The target was an HPt domain-containing protein from Eubacteriales, with this sequence: MITKEFCDEWDGVGLNVKDMIEHFMDSESMFLKYLYKFFDSADSVVLELTSAAEREDYQQMLFSAHALKGLAGNIGLNGVFLPAKKIVDDIRSGDHSQCGEEFRKLQENYYKAAGIAKKYKQA

The starting design was a minibinder of 63 residues: SDAREFAERARTEPEAGYHVARMILSDDFKGVDPEEKAVARRIVVIYEAYQNGDPDALKLLYQ

In silico complex, binder last:
Amino acid sequence: MITKEFCDEWDGVGLNVKDMIEHFMDSESMFLKYLYKFFDSADSVVLELTSAAEREDYQQMLFSAHALKGLAGNIGLNGVFLPAKKIVDDIRSGDHSQCGEEFRKLQENYYKAAGIAKKYKQA
Amino acid sequence: SDAREFAERARTEPEAGYHVARMILSDDFKGVDPEEKAVARRIVVIYEAYQNGDPDALKLLYQ
């Protein structure tokens, strides 16, 4: 299952598959199991963040982005982790000016990652 | 079982096992088997004892 094509697709959303397998004690099966469970956990959080961003509800954005930062960081999904971290840091410092742009980056990368996961989970 | 594999791998890679265990036990992380959570809780207790200065704590991973 861990092919060059698989690794290249995940690299495109900032997830280094080989590095993360090492972080999961060299277990491909353990890494893949929790990678797919990440999406089960993250879907509702991304929807909450989306609603909050549309309403410019920065306190809810902070909550949802902080949860995604933790979830994405744990599995090494940097395409989601980095924008989530930026949203958290900016809101905590009172700067809302980039939250919309960072949310759009996060959303794009999340659904790209979800598409990759769906493709390989069901194959 | 997945819980047995997790416990076995954490014996030789306790720091990585600790981080996986903390992820598993996160309030936001869903869908984890209770047996895996039980292993994760034990790993966290042991590794945090090690971090807090008990050099023999990691031996408990082999029980």

The site comprised a target loop, Phe24 to Ser27, and nearby helices carrying Met30, Lys33, Tyr34, Lys37, Ser41, Leu71 and Asn74. The binder's first two helices lay against the target loop, its own loop after the second helix met the helical surface, and its third helix reached target Lys33 and Tyr34. Every structure and binding outcome described here was computed, not measured. Each step made one mutation in the working design, meaning the best binder found up to that point.

The first step put glutamine in place of Glu36, in the third helix, and was predicted to be severely damaging. The glutamate had formed a salt bridge with target Lys33 and a hydrogen bond with target Tyr34, whereas the variant could not be placed reliably on the target. Glutamine has nearly the same shape and can still form hydrogen bonds, so the lost charge was the likely cause. The starting design was kept.

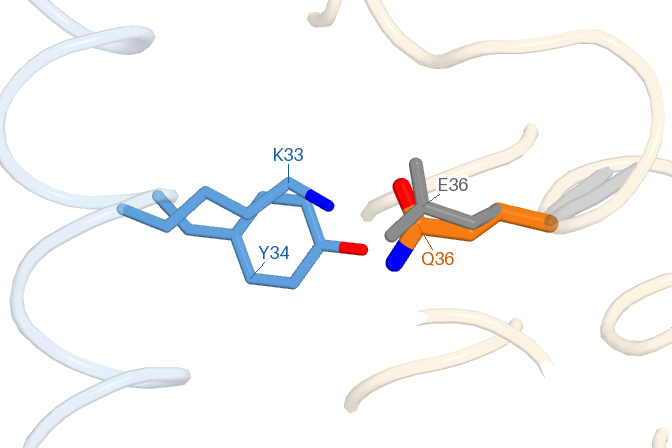
Glutamine (orange) in place of binder Glu36 (gray), overlaid on the earlier design's pose, with target Lys33 and Tyr34 in blue. Each close-up shows one of several predicted models, with close polar atoms joined by dashes; a bond that most other predictions lack is treated as absent in the text.

Glutamate in place of Lys30, in the loop after the second helix, was expected to enhance affinity. The lysine had rested against target Ser41 and made a backbone hydrogen bond to it, while the glutamate made one to target Lys37. Its neighbors adjusted too: binder Asp28 gained hydrogen bonds to target Ser41 and Asn74, and binder Phe29 exchanged contact with target Leu71 for Asn74. An acid probably suited the surroundings of target Lys37 better than another positive charge, although no salt bridge appeared. Glu30 entered the working design.

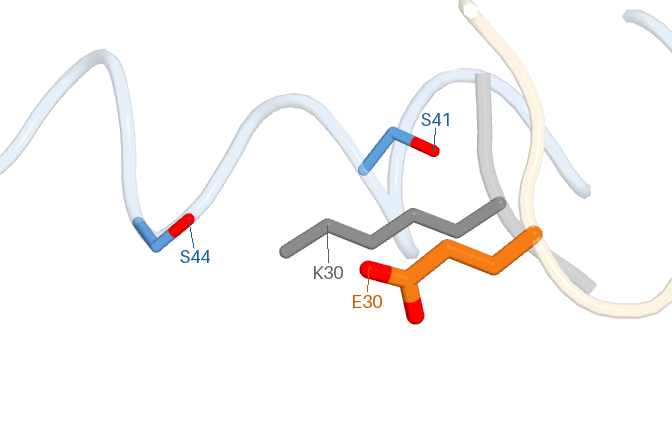
Glutamate in place of binder Lys30, with target Ser41 and Ser44.

With histidine in place of Phe29, in the same loop, affinity was expected to fall sharply. The phenyl ring had nestled against target Tyr34, Lys37, Phe38 and Asn74, but histidine only grazed target Lys37 and Ser41. Binder Asp28 also lost its bond to target Asn74, and a new contact between binder Ala16 and target Met25 did not compensate. The smaller, more polar ring seemed a poor match for this partly aromatic surface.

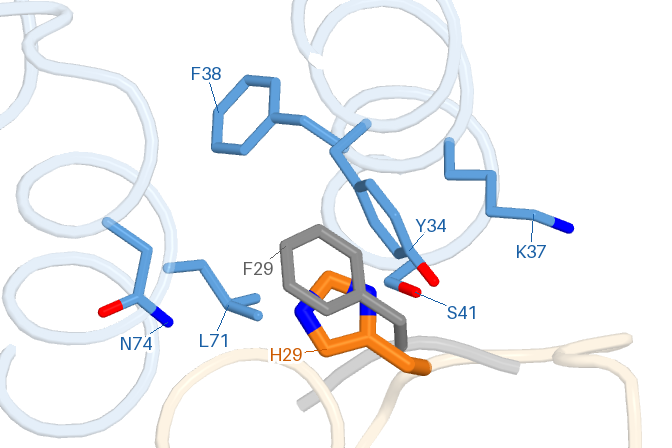
Histidine in place of binder Phe29, among target Tyr34, Lys37, Phe38, Ser41, Leu71 and Asn74.

Phenylalanine in place of His19, in the second helix, was predicted to be tolerated, without a clear gain. The histidine had made no lasting contact with the target, and the new ring reached target His23. An added contact need not improve a design, and this mutation was left behind.

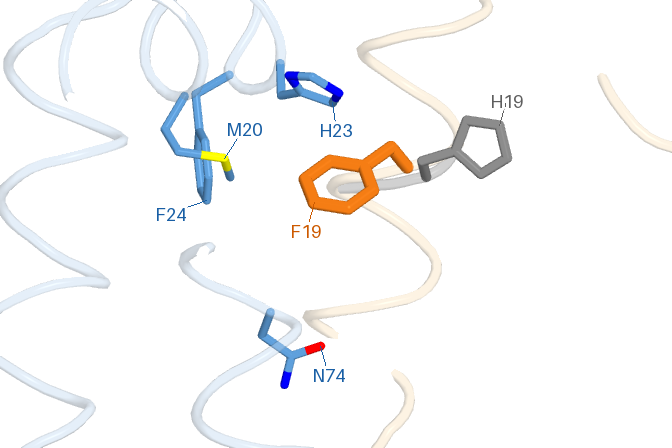
Phenylalanine in place of binder His19, with target Met20, His23, Phe24 and Asn74.

The next step put glutamine in place of the loop's Glu30 and was expected to reduce affinity greatly. The backbone hydrogen bond moved from target Lys37 back to Ser41, binder Asp28 lost its bonds to target Ser41 and Asn74, and binder Phe29 returned from target Asn74 to Leu71. Neutral glutamine thus gave much the same arrangement as the original lysine. This suggested that the benefit of Glu30 came from having a negative charge, beyond simply removing a positive one.

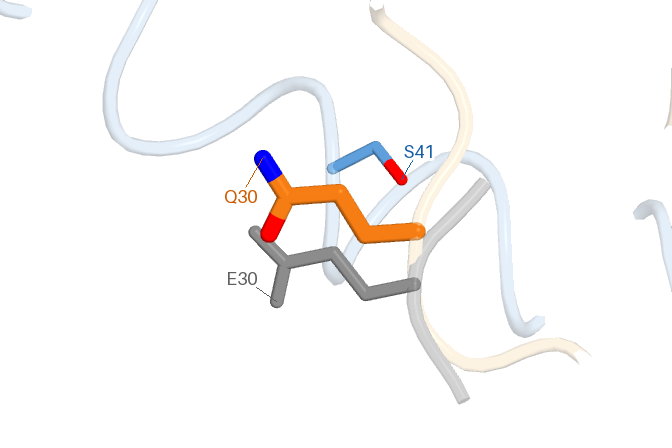
Glutamine in place of binder Glu30, beside target Ser41.

In the first helix, phenylalanine in place of Arg9 was predicted to be highly damaging. Arginine had lain along target Met25 and Ser27 and donated a hydrogen bond to the backbone of that methionine. With phenylalanine, no dependable binding arrangement emerged. A phenyl ring offers packing surface but no donor for a backbone carbonyl, which may explain the loss.

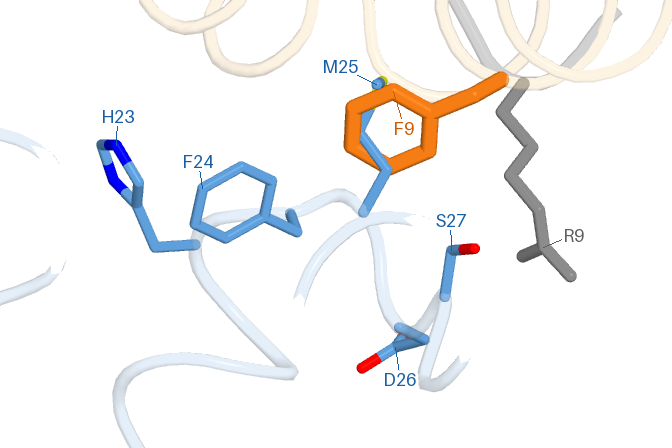
Phenylalanine in place of binder Arg9, overlaid on the earlier design's pose, with target His23 through Ser27.

Tyrosine in place of Glu36, in the third helix, was expected to reduce affinity steeply. As with glutamine, the binder's position became uncertain, so there were no trustworthy new contacts to examine. Tyrosine might in principle hydrogen-bond to target Tyr34, but it is bulky and cannot replace the salt bridge to target Lys33.

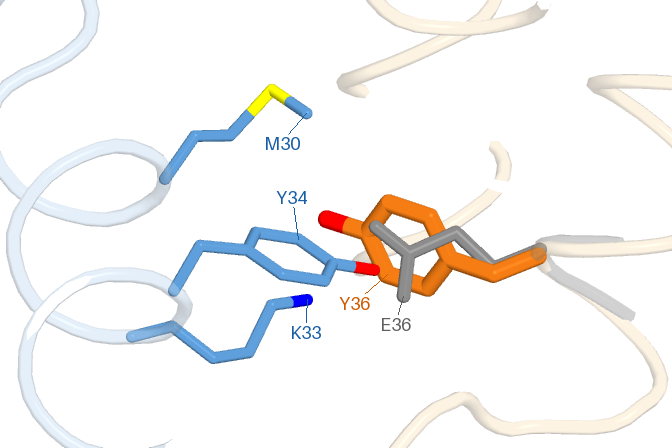
Tyrosine in place of binder Glu36, overlaid on the earlier design's pose, with target Met30, Lys33 and Tyr34.

Isoleucine in place of Val20, in the second helix, left predicted affinity essentially unchanged. Both branched, nonpolar side chains sat against target Phe24 and Met25. The extra carbon apparently fitted without adding anything useful, and the working design retained valine.

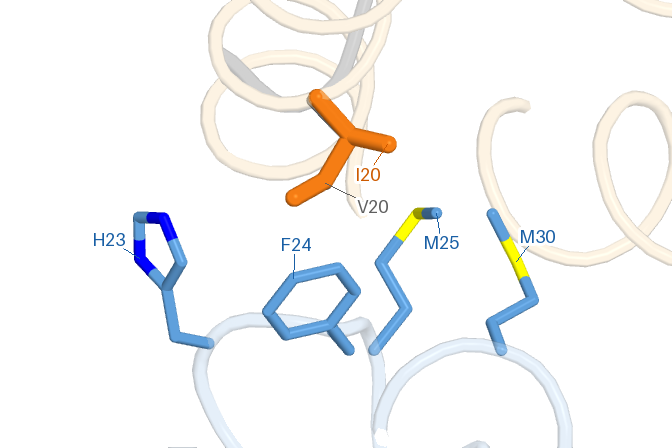
Isoleucine in place of binder Val20, with target His23, Phe24, Met25 and Met30.

Leucine in place of Ala7, in the first helix, was predicted to be advantageous. Neither residue touched the target consistently, so the contacts did not explain the result. Leucine may have improved packing within the binder and steadied the helix, but that remained conjecture. Leu7 was carried forward with Glu30.

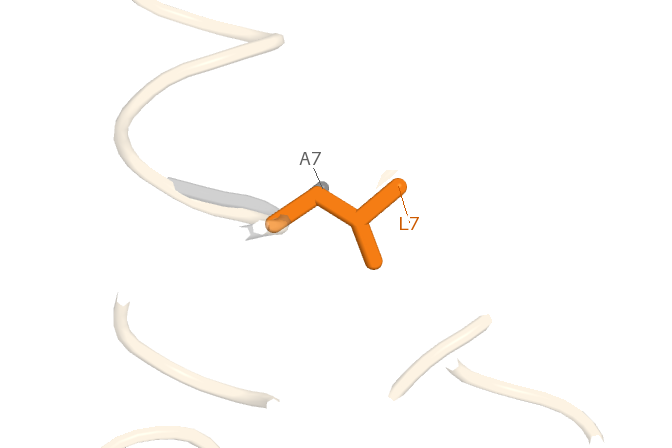
Leucine in place of binder Ala7, with no target residue near enough to be drawn.

A large reduction in affinity was not the only possibility to weigh with any loop mutation, but tryptophan in place of Gly31 was predicted to be severely damaging. Glycine had made a backbone hydrogen bond to target Lys37. Tryptophan instead leaned on target Tyr34 and Lys37, while binder Phe29 and Glu30 lost their hold on that lysine and binder Asp28 lost its bond to target Asn74. Glycine's small size and backbone freedom probably allowed the loop to settle closely.

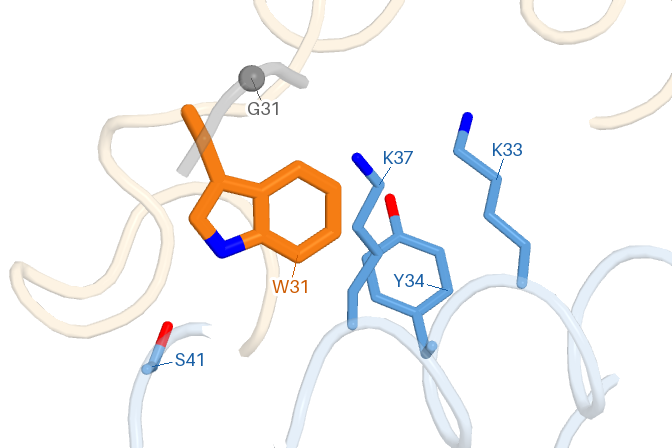
Tryptophan in place of binder Gly31, with target Lys33, Tyr34, Lys37 and Ser41.

Tryptophan in place of Phe29, nearby in the loop, was expected to reduce affinity markedly. It kept contact with target Tyr34 and Lys37 but gave up Phe38 and Asn74. Binder Val32 picked up contacts with the same tyrosine and lysine, while binder Asp28 came away from target Ser41, Leu71 and Asn74. Taken with the histidine result, this implied that the site favored phenylalanine's particular size and nonpolar character.

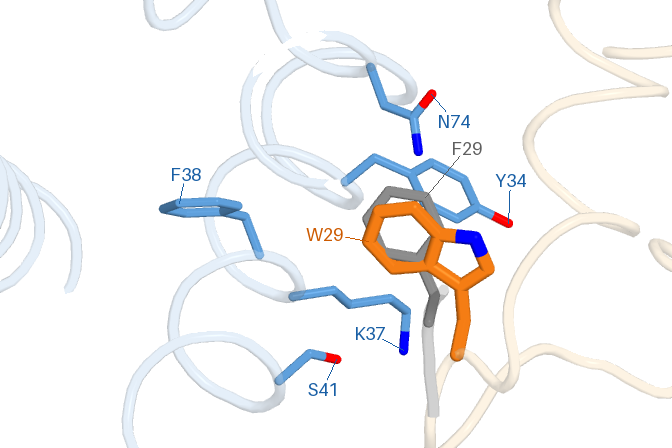
Tryptophan in place of binder Phe29, with target Tyr34, Lys37, Phe38, Ser41 and Asn74.

Histidine in place of Glu13, in the loop after the first helix, was expected to enhance affinity. Glutamate had touched target Met25 but held its negative charge close to target Asp26. Histidine preserved the methionine contact and formed a hydrogen bond with the aspartate. Turning a likely repulsion into an attraction plausibly accounted for the gain, even though binder Asp28 lost its backbone bond to target Ser41. His13 joined Leu7 and Glu30 in the working design.

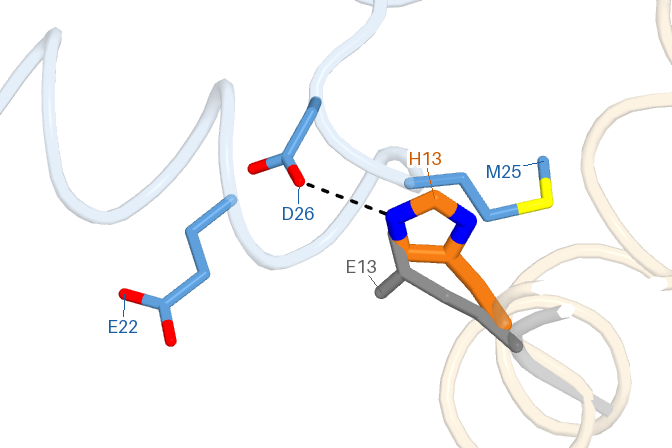
Histidine in place of binder Glu13, with target Glu22, Met25 and Asp26.

When the first helix received isoleucine in place of Arg9, the mutation was predicted to be very damaging. Arginine by then hydrogen-bonded to the backbone of both target Met25 and Asp26, besides lying against Met25 and Ser27. The isoleucine variant had no convincing placement. Aromatic and aliphatic replacements had both fared badly, pointing to a need for arginine's reach and polar tip.

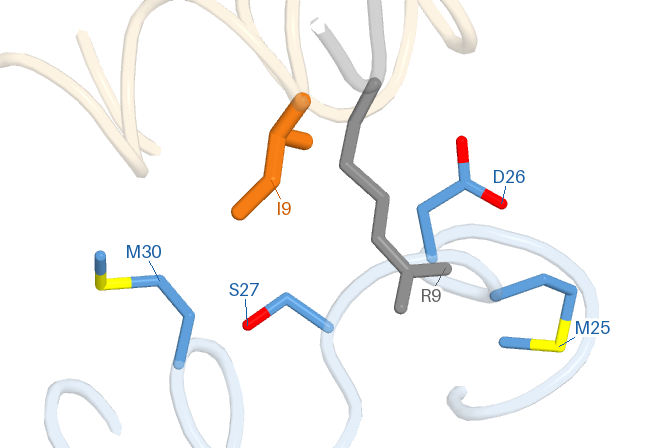
Isoleucine in place of binder Arg9, with target Met25, Asp26, Ser27 and Met30.

Phenylalanine in place of the loop residue Asp28 was predicted to be tolerated, with little net effect. Aspartate had touched target Leu71 and hydrogen-bonded to target Asn74. The ring covered target Gly70 and Leu71, and binder Phe29 gained contact with target Ile75. New nonpolar packing may have offset the missing hydrogen bond, which was evidently not indispensable. Asp28 stayed.

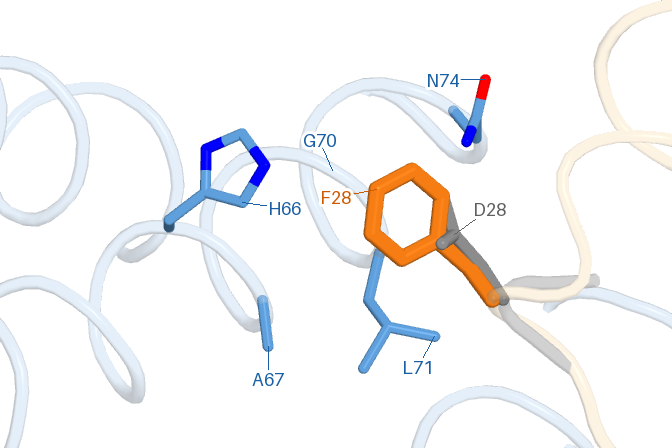
Phenylalanine in place of binder Asp28, with target His66, Ala67, Gly70, Leu71 and Asn74.

Glycine in place of Met23, in the second helix, was expected to reduce affinity substantially. Methionine had spanned target Phe24, Tyr34 and Asn74, whereas glycine offered only a backbone hydrogen bond to that asparagine, and binder Asp28 lost its own bond there. Fresh contacts from binder Val20, Glu30 and Glu36 did not make up the difference. Removing the side chain probably left a hollow in the interface, and glycine may also have loosened the helix.

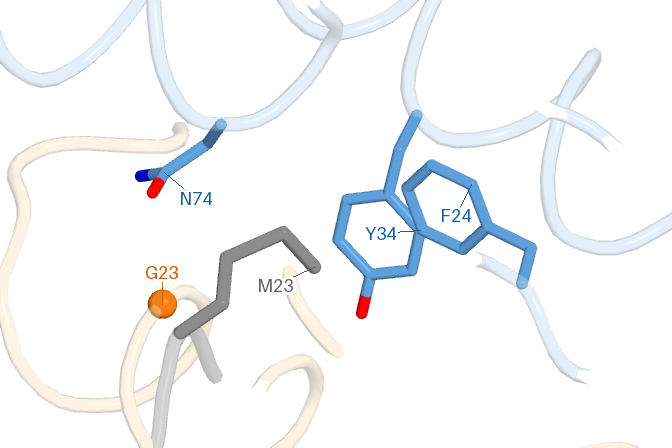
Glycine in place of binder Met23, with target Phe24, Tyr34 and Asn74.

Arginine in place of Glu36 reversed a charge in the third helix and was predicted to be strongly damaging. Where glutamate had engaged target Lys33 and Tyr34, arginine would presumably repel the lysine, and no reliable complex was obtained. Glutamine, tyrosine and arginine all lacked the negative charge, the simplest explanation for their shared outcome.

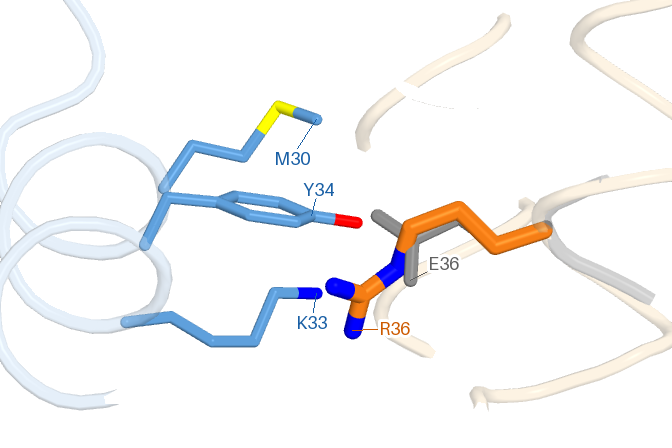
Arginine in place of binder Glu36, overlaid on the earlier design's pose, with target Met30, Lys33 and Tyr34.

With phenylalanine in place of Asp27, in the loop after the second helix, affinity was expected to stay about level. Aspartate had no stable partner on the target, while the ring reached target Gly70 and Leu71, and binder Val32 met target Tyr34 and Lys37. In exchange, binder Phe29 left target Phe38 and Asn74, and binder Asp28 lost its bond to the latter. Gains and losses seemed to cancel, and the mutation was not kept.

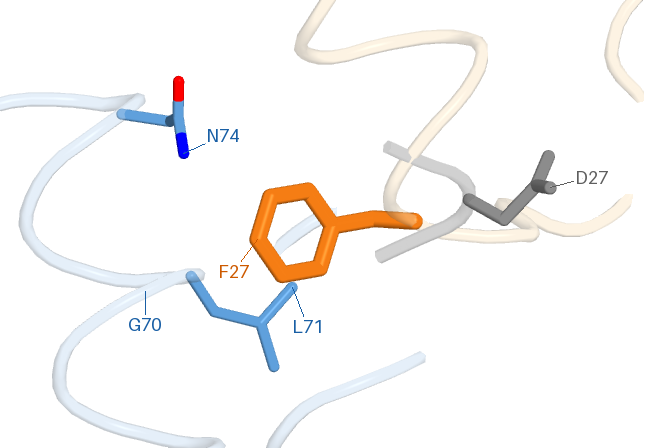
Phenylalanine in place of binder Asp27, with target Gly70, Leu71 and Asn74.

Leucine in place of Ala16, in the second helix, was predicted to be neutral. Alanine had sat against target Met25, and leucine merely brushed target Glu22, His23 and Met25, while binder Asp28 regained its backbone bond to target Ser41. The larger side chain apparently found no snug fit, so alanine remained.

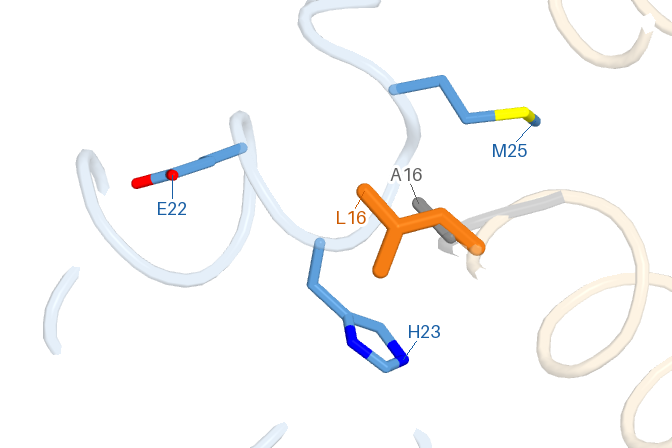
Leucine in place of binder Ala16, with target Glu22, His23 and Met25.

The best design overall combined leucine in place of Ala7, histidine in place of Glu13 and glutamate in place of Lys30. Its interface was modelled with confidence, and it was expected to bind far better than the starting design.

Its sequence was: SDAREFLERARTHPEAGYHVARMILSDDFEGVDPEEKAVARRIVVIYEAYQNGDPDALKLLYQ

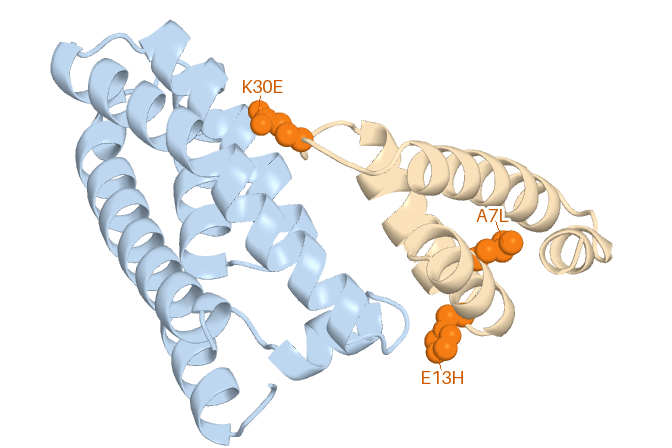
The final complex, with the target in pale blue, the binder in pale orange, and binder Leu7, His13 and Glu30 as orange spheres.

Against this target, the predictions favored a nonpolar center flanked by well-matched polar groups. In the center, binder Met23 spanned target Phe24, Tyr34 and Asn74, and binder Phe29 fitted among target Tyr34, Lys37, Phe38, Leu71 and Asn74. Binder Phe6, Ala16, Val20 and Ile24 added packing, though Phe6 and Ile24 were never varied. Toward the target loop, the preferred binder residues were arginine at 9, bonding to the backbone, and histidine at 13, pairing with target Asp26. Toward target Lys33 and Lys37, they were glutamates at 36 and 30 respectively, with glycine at 31. Leucine at 7 helped for reasons the contacts did not reveal.

The predictions disfavored neutralizing either of those glutamates, placing an acid beside target Asp26, making binder position 9 nonpolar, stripping the side chain from binder Met23, exchanging binder Phe29 for a more polar or larger ring, and crowding binder Gly31. Extra nonpolar bulk at binder positions 16, 19, 20, 27 and 28 was tolerated but brought no expected gain in affinity.